Student: The target is a DUF4406 domain-containing protein: MKKAMIVQPMNGLGEGQILEARTKAVAELERRGYEVVDTYFKDGLVVPPKVVNVPLYYMSQSLGKMAECDAVYLCDGWENARGCKVERAAAVAYDLELIGYDLPCRGDAS

The starting minibinder is: GLTREEFLKAMDEIAKEIKKRSGDPEERRYYLRFAARFLVRFREGELTPEEFEAYVERLRKKYPNSDYVIERLKEIIEEYQ

Tutor: All the structures and binding outcomes we discuss are computed predictions, not measurements.

Student: The first trial is p.Arg29Trp/p.Arg37Lys/p.Val40His. Binder Arg29 lies against target Tyr40, Phe41 and Lys42, Arg37 forms a salt bridge with target Glu30, and Val40 touches target Thr23. Do these edits strengthen binding?

Tutor: No, predicted binding stays about the same, so the start remains our baseline. Trp29 reaches target Leu19 and Arg22 and hydrogen-bonds to Asp38, and His40 adds target Lys24, but Lys37 loses the bridge. Gains and losses may cancel.

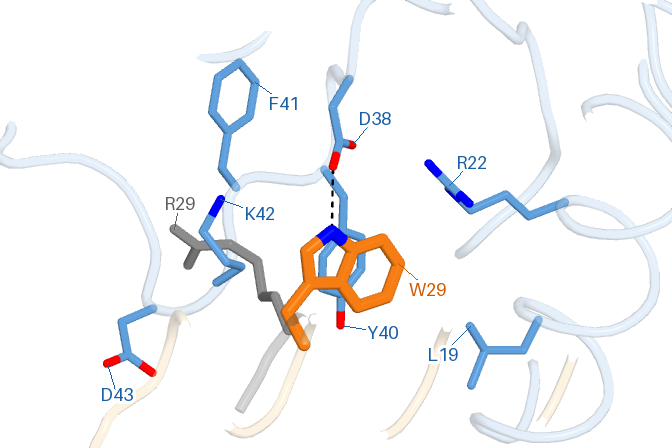
Binder p.Arg29Trp, with the old side chain gray, the new one orange, and target residues including Leu19, Arg22 and Asp38 blue. In every panel, a dashed line is a polar contact in that particular model; the text goes by what most predictions agree on, which may be fewer bonds.

Student: Next is p.Leu8Ile/p.Lys19Arg/p.Val40Tyr. Binder Leu8 touches target Gly16 and Gln17, Lys19 has no steady partner, and Val40 meets target Thr23. Should I expect a boost?

Tutor: Yes, a boost is predicted, and this becomes the baseline. Ile8 adds target Glu20, Arg19 bridges to target Glu15 and Asp43, and binder Tyr40 spans target Thr23, Lys24 and Ala27. Charge pairing and broader coverage of the target helix may both help.

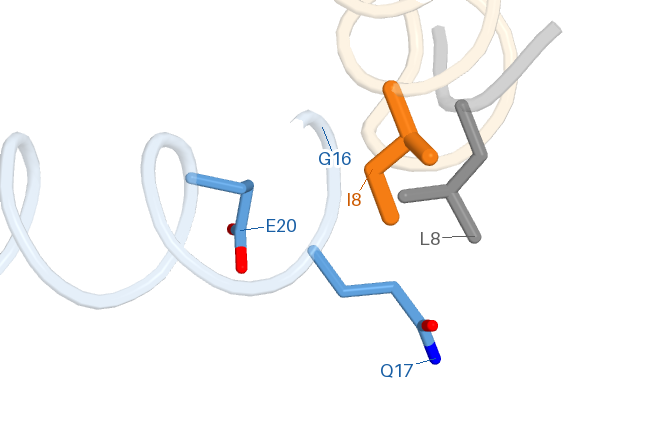
Binder p.Leu8Ile beside target Gly16, Gln17 and Glu20.

Student: In p.Met11Gln/p.Arg37Ala, binder Met11 rests on target Leu19 and Arg37 pairs with target Glu30. Could this cost some grip?

Tutor: Yes, the modelled grip loosens. The binder adopts another pose, with Gln11 at target Trp78 and Arg88, and Ala37 at target Tyr101 and Leu103. Losing a hydrophobic contact and a salt bridge together may undermine the original placement.

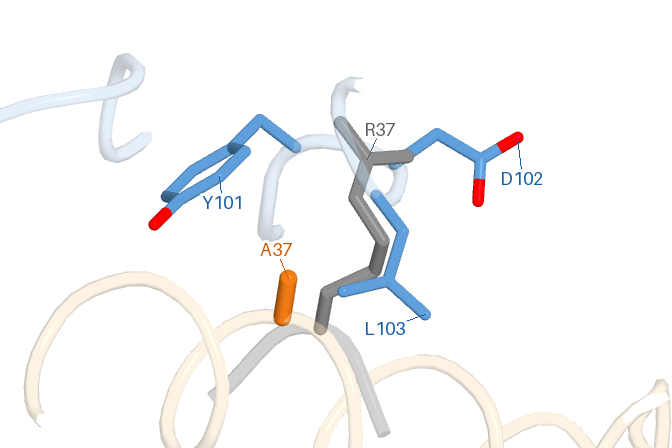
Binder p.Arg37Ala near target Tyr101 and Leu103, with the old binder laid onto the new pose.

Student: Take p.Arg19Trp/p.Ala36Leu. Binder Arg19 bridges to target Glu15 and Asp43, while Ala36 grazes target Leu19 and Thr23. Does binding strengthen?

Tutor: No, predicted binding gets much weaker, and no reliable placement emerges. Tryptophan cannot form those salt bridges, and leucine may crowd the space alanine fits.

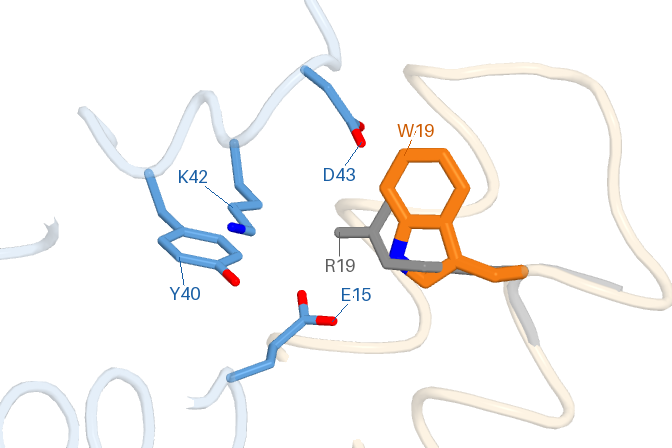
Binder p.Arg19Trp laid onto the earlier pose, near target Glu15 and Asp43.

Student: In p.Phe7Tyr/p.Ile8Leu/p.Arg33Glu, binder Phe7 and Ile8 both touch target Glu20, and Arg33 pairs with target Asp38. Is a boost likely?

Tutor: No, expect a decline. Tyr7 and Leu8 keep the same partners. Glu33 bridges to target Arg22 but sits close to Asp38, so repulsion between the acids may contribute.

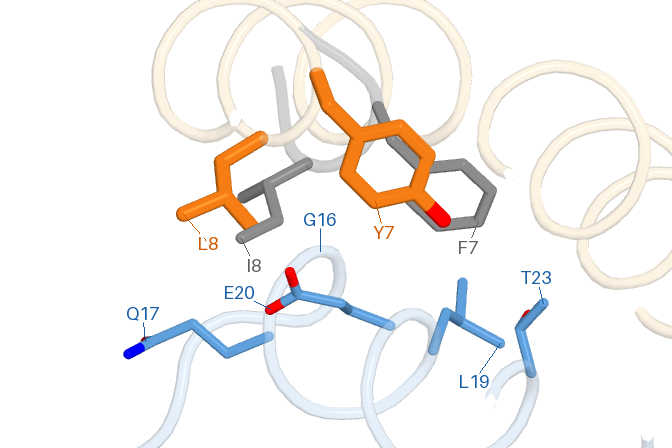
Binder p.Phe7Tyr/p.Ile8Leu beside target Gly16, Gln17 and Glu20.

Student: With p.Met11Lys/p.Arg28Glu, we replace binder Met11, on target Leu19, and Arg28, which brushes target Asp43. Could the grip suffer?

Tutor: Yes, it loosens greatly in the prediction, leaving the pose uncertain. Lysine would bring charge to a hydrophobic contact, and glutamate would face another acid. Either could be responsible.

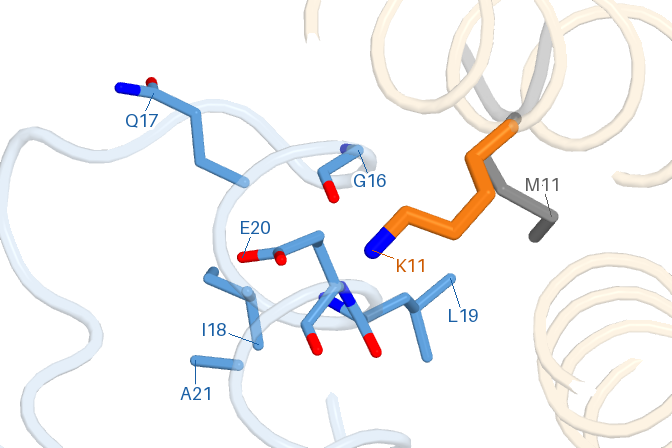
Binder p.Met11Lys laid onto the earlier pose, near target Gly16 and Leu19.

Student: Consider p.Ile8Leu/p.Asp12Pro/p.Arg37Ala. Binder Ile8 covers target Gly16, Gln17 and Glu20, Asp12 hydrogen-bonds to that glycine's backbone, and Arg37 pairs with target Glu30. Is binding stronger?

Tutor: No, computed binding gets weaker. Leu8 loses target Glu20, and both the hydrogen bond and the bridge disappear. Proline may also distort the binder's first helix.

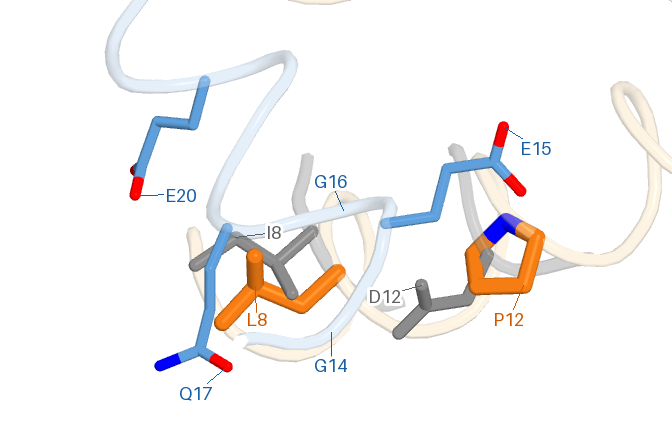
Binder p.Ile8Leu/p.Asp12Pro near target Glu15, Gly16 and Glu20.

Student: Then p.Ile8Ala/p.Arg19Tyr changes binder Ile8, with those same contacts, and Arg19, paired with target Glu15 and Asp43. Should I expect a boost?

Tutor: No, expect a steep decline, with no trustworthy pose. Alanine offers little packing surface and tyrosine no positive charge, which probably weakens the first helix's hold in both places.

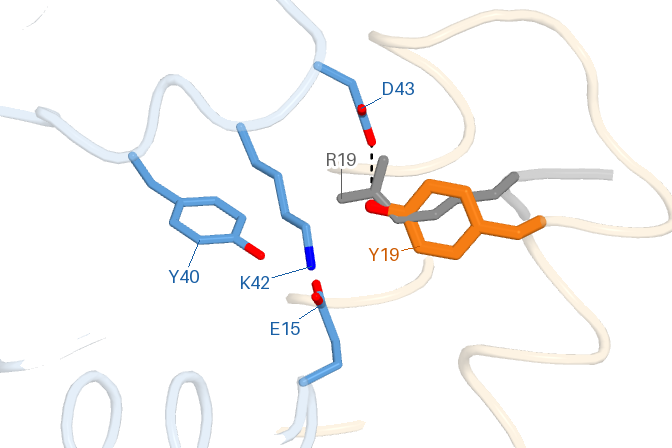
Binder p.Arg19Tyr near target Glu15 and Asp43.

Student: In p.Arg33Lys/p.Ala36Lys, binder Arg33 pairs with target Asp38, and Ala36 lightly touches target Leu19 and Thr23. Could this cost grip?

Tutor: Yes, the predicted grip loosens sharply, and the binder finds no convincing position. Lys33 preserves the charge, so I suspect the long, charged Lys36 in alanine's small space, though neither edit is isolated.

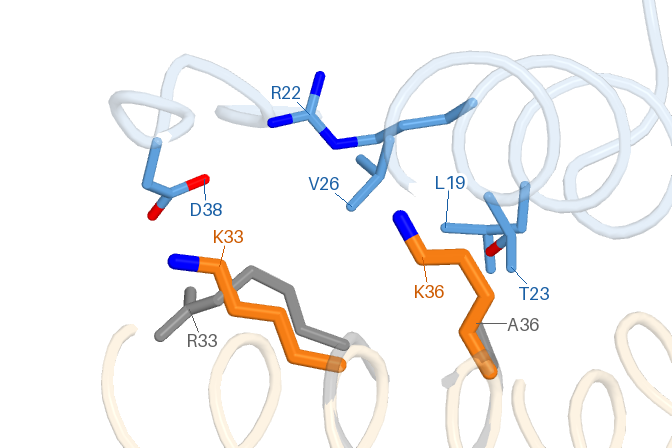
Binder p.Arg33Lys/p.Ala36Lys laid onto the earlier pose, near target Leu19, Thr23 and Asp38.

Student: The binder residues in p.Ala35Ser/p.Glu44Lys/p.Glu50Ala have no steady target contacts. Do these edits strengthen binding?

Tutor: No, modelled binding stays about the same, and the baseline stands. The replacements also find no steady partners. Binder Arg43 loses its bridge to target Glu20, suggesting that this pairing is dispensable here.

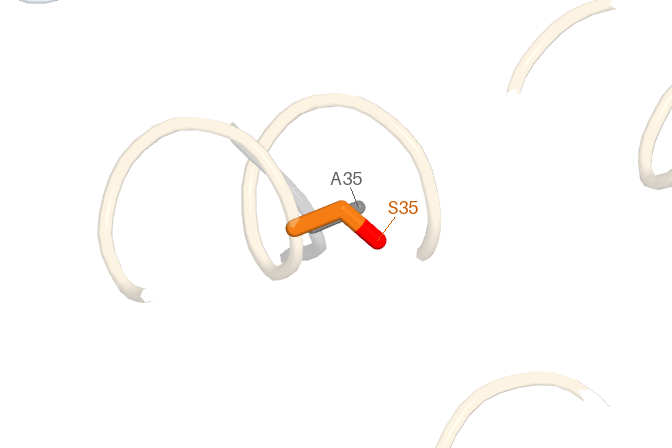
Binder p.Ala35Ser, with no target residue close enough to draw.

Student: Now p.Arg19Glu/p.Arg33Gly/p.Arg37Leu replaces the binder arginines paired with target Glu15 and Asp43, Asp38, and Glu30, respectively. Is a boost likely?

Tutor: No, expect a large decline, without a dependable pose. These side chains cannot form those bridges, Glu19 would probably repel the target's acids, and glycine may destabilize the binder's second helix.

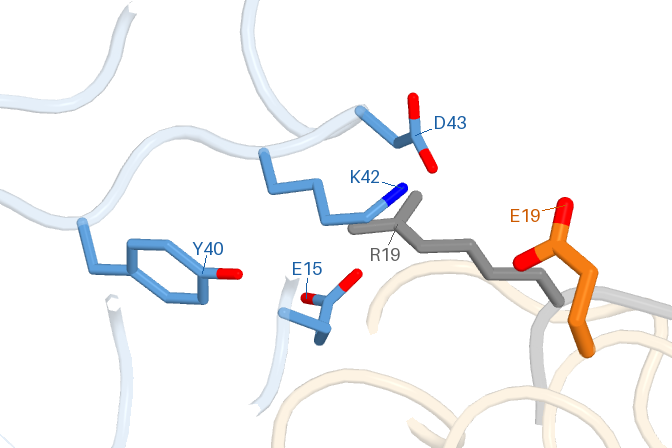
Binder p.Arg19Glu near target Glu15 and Asp43.

Student: In p.Ala15Ser/p.Arg28Ile/p.Tyr31Lys, binder Ala15 touches target Glu15, Arg28 skims target Asp43, and Tyr31 has no steady partner. Could the grip suffer?

Tutor: No, the predicted grip tightens greatly, and this becomes the baseline. Ser15 hydrogen-bonds to target Glu15, and binder Pro25 now meets target Asp43. Ile28 and Lys31 make no steady contact. A small hydroxyl facing a carboxylate is a plausible gain, but the other edits may contribute indirectly.

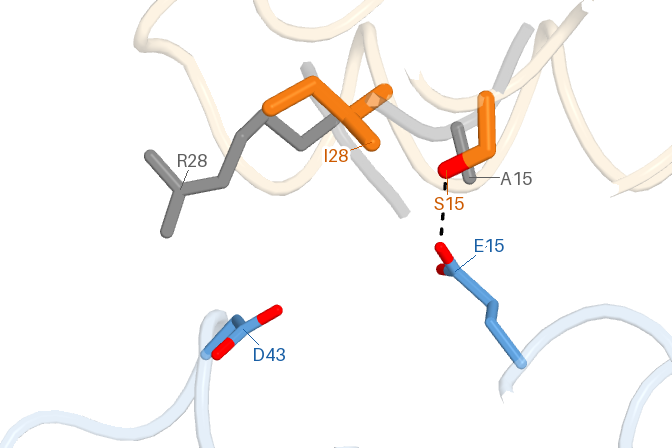
Binder p.Ala15Ser/p.Arg28Ile with target Glu15 and Asp43.

Student: Next, p.Arg4Phe/p.Ile8Val changes binder Arg4, which bridges to target Glu20, and Ile8, which also touches it. Does binding strengthen?

Tutor: No, predicted binding gets much weaker. Phe4 still touches target Glu20 but cannot pair with its charge, and the shorter Val8 reaches only target Gly16 and Gln17. That glutamate appears to be an important anchor.

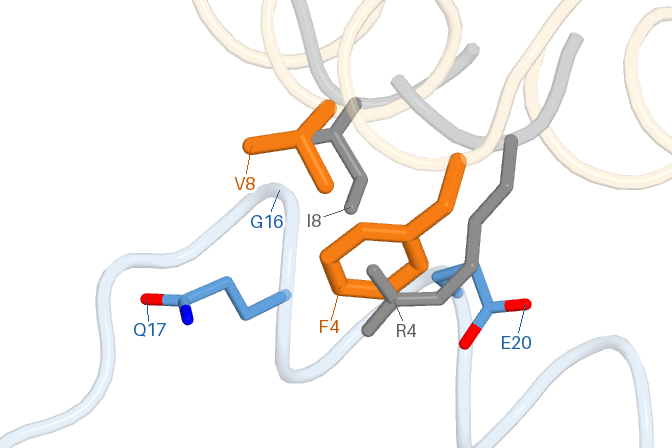
Binder p.Arg4Phe/p.Ile8Val beside target Gly16, Gln17 and Glu20.

Student: In p.Arg33His/p.Thr48Ser, binder Arg33 pairs with target Asp38 while lying close to the positive target Arg22. Binder Thr48 has no steady contact. Should I expect a boost?

Tutor: Yes, a boost is predicted, and both edits join the baseline. His33 lies against target Arg22 and Tyr40 and hydrogen-bonds to Asp38, while Ser48 gains no partner. Histidine, usually neutral, probably satisfies the acid without repelling the arginine.

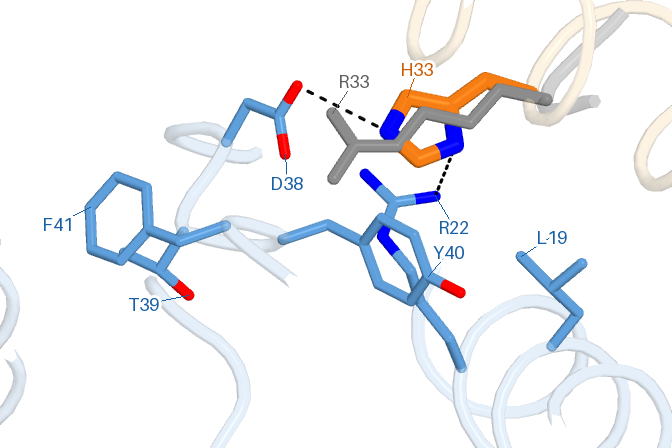
Binder p.Arg33His among target Arg22, Asp38 and Tyr40.

Student: With p.Phe7Met/p.Leu32Val, we alter binder Phe7, against target Glu20, and Leu32, against target Leu19. Could this cost grip?

Tutor: Yes, the computed grip loosens. Both replacements keep their partners, so the contacts don't explain it. The smaller side chains may simply fit less snugly.

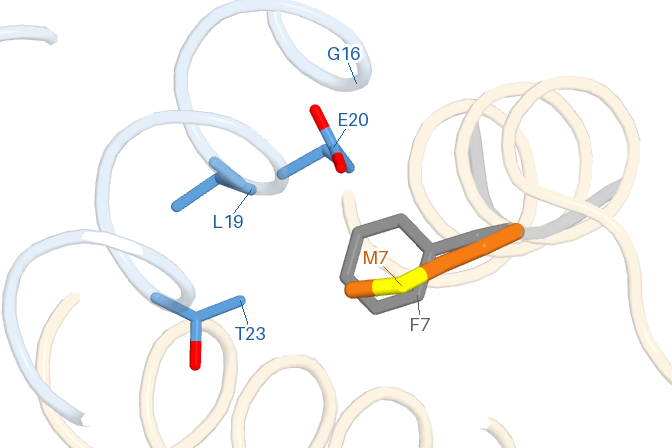
Binder p.Phe7Met near target Leu19 and Glu20.

Student: Take p.Asp12Tyr/p.Arg19Asp/p.Arg43Ser. Binder Asp12 bonds to the target's Gly16 backbone, while Arg19 and Arg43 pair with target Glu15 and Glu20, respectively. Is binding stronger?

Tutor: No, predicted binding gets far weaker, and the placement is unresolved. Asp19 would face another acid, and Tyr12 may be too bulky beside the target's backbone.

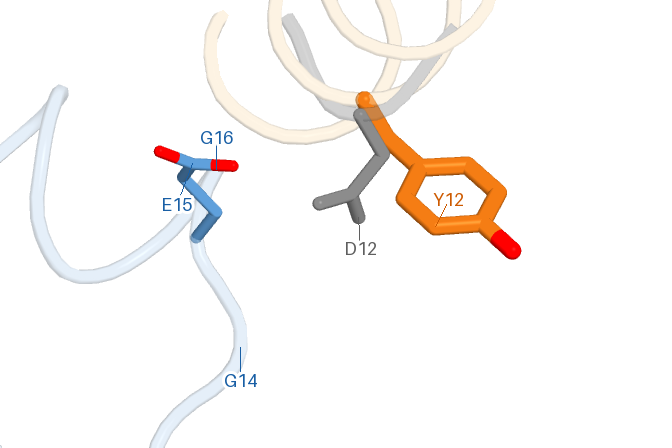
Binder p.Asp12Tyr laid onto the earlier pose, near target Gly14, Glu15 and Gly16.

Student: In p.Ile8Leu/p.His33Leu/p.Arg37Ala, binder Ile8 reaches target Glu20, His33 meets target Arg22, Asp38 and Tyr40, and Arg37 pairs with target Glu30. Is a boost likely?

Tutor: No, expect a marked decline. Leu8 loses target Glu20, Leu33 keeps only target Tyr40, and Ala37 forms no bridge. Binder Asp12 also loses its hydrogen bond, so the cost probably spreads over both helices.

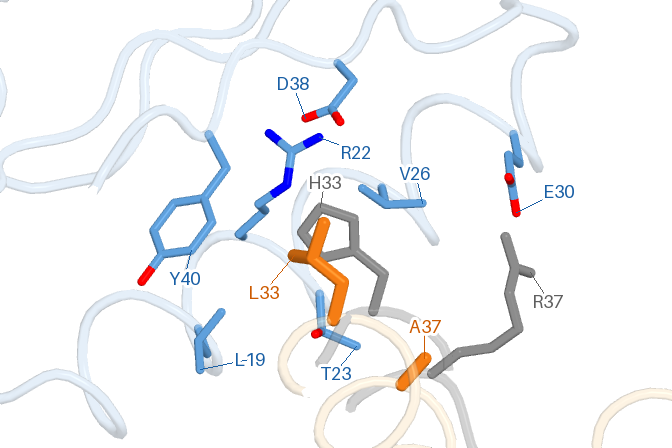
Binder p.His33Leu/p.Arg37Ala near target Arg22, Glu30, Asp38 and Tyr40.

Student: And p.His33Leu/p.Val56Leu? Binder His33 has those same partners, while Val56 makes no steady target contact. Could the grip suffer?

Tutor: Yes, the modelled grip loosens. Leu33 again loses target Arg22 and the bond to Asp38. Since Leu56 also has no steady partner, the likelier cause is replacing a polar ring with a side chain that cannot hydrogen-bond.

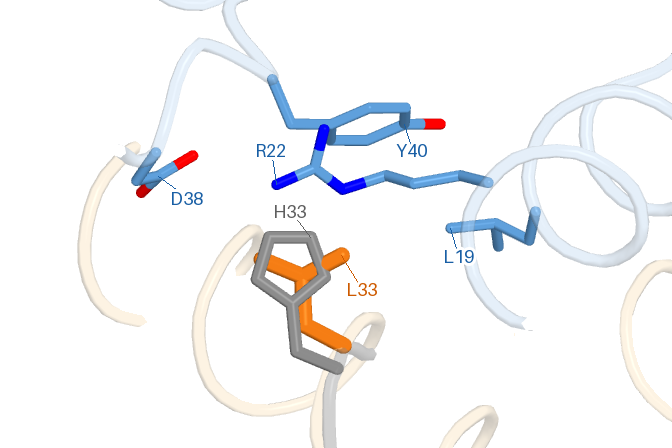
Binder p.His33Leu near target Arg22, Asp38 and Tyr40.

Student: In p.Phe7Trp/p.Pro25Leu/p.Arg29Lys, binder Phe7 touches target Glu20, Pro25 touches target Gly44, and Arg29 meets target Asp38 and Tyr40. Does binding strengthen?

Tutor: No, predicted binding gets weaker. Trp7 adds target Leu19 and Thr23, Leu25 keeps target Gly44, and Lys29 keeps the salt bridge to target Asp38. The contacts leave this decline unexplained.

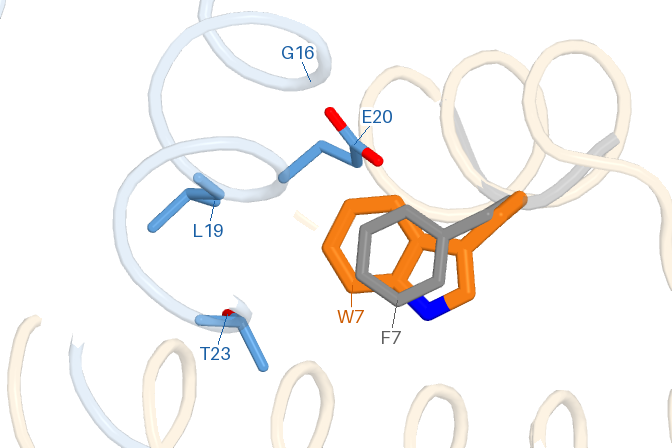
Binder p.Phe7Trp beside target Leu19, Glu20 and Thr23.

Student: Which design is best overall?

Tutor: The baseline carrying p.Leu8Ile/p.Ala15Ser/p.Lys19Arg/p.Arg28Ile/p.Tyr31Lys/p.Arg33His/p.Val40Tyr/p.Thr48Ser. It is predicted to bind far better than the start, with a confidently modelled interface.

Its sequence is: GLTREEFIKAMDEISKEIRKRSGDPEEIRYKLHFAARFLYRFREGELSPEEFEAYVERLRKKYPNSDYVIERLKEIIEEYQ

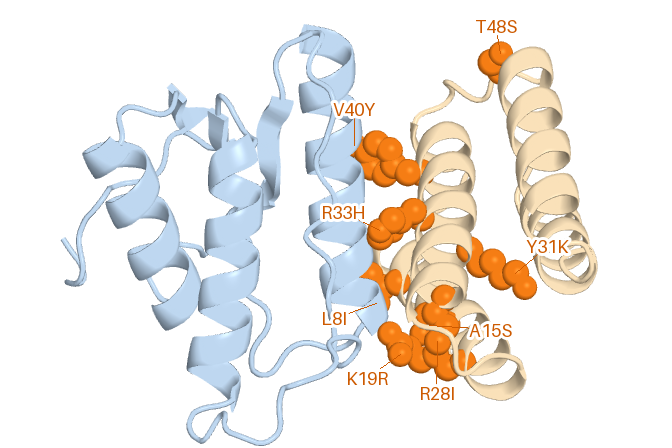
The final complex, with the target pale blue, the binder pale orange, and side chains that differ from the start as orange spheres.

Student: So what does this target want from a binder?

Tutor: The predictions favor two helices that combine close packing with partners for the target's acids, though combined edits leave individual credit uncertain. On the binder's first helix, they favor positive Arg4 with Phe7 and Ile8 around target Glu20, Asp12 at the target's Gly16 backbone, and small, polar Ser15 with positive Arg19 at target Glu15.

On the second helix, they favor hydrophobic Leu32 against target Leu19, small Ala36 by target Thr23, and aromatic Tyr40 across target Thr23, Lys24 and Ala27. Binder Arg29 and Arg37 pair with target Asp38 and Glu30, while His33 offers a hydrogen-bonding ring between target Arg22 and Asp38.

The predictions argue against acids or aromatics at binder position 19, polar replacements for Met11, bulk at 36, smaller side chains at 8, glutamate or leucine at 33, and alanine at 37.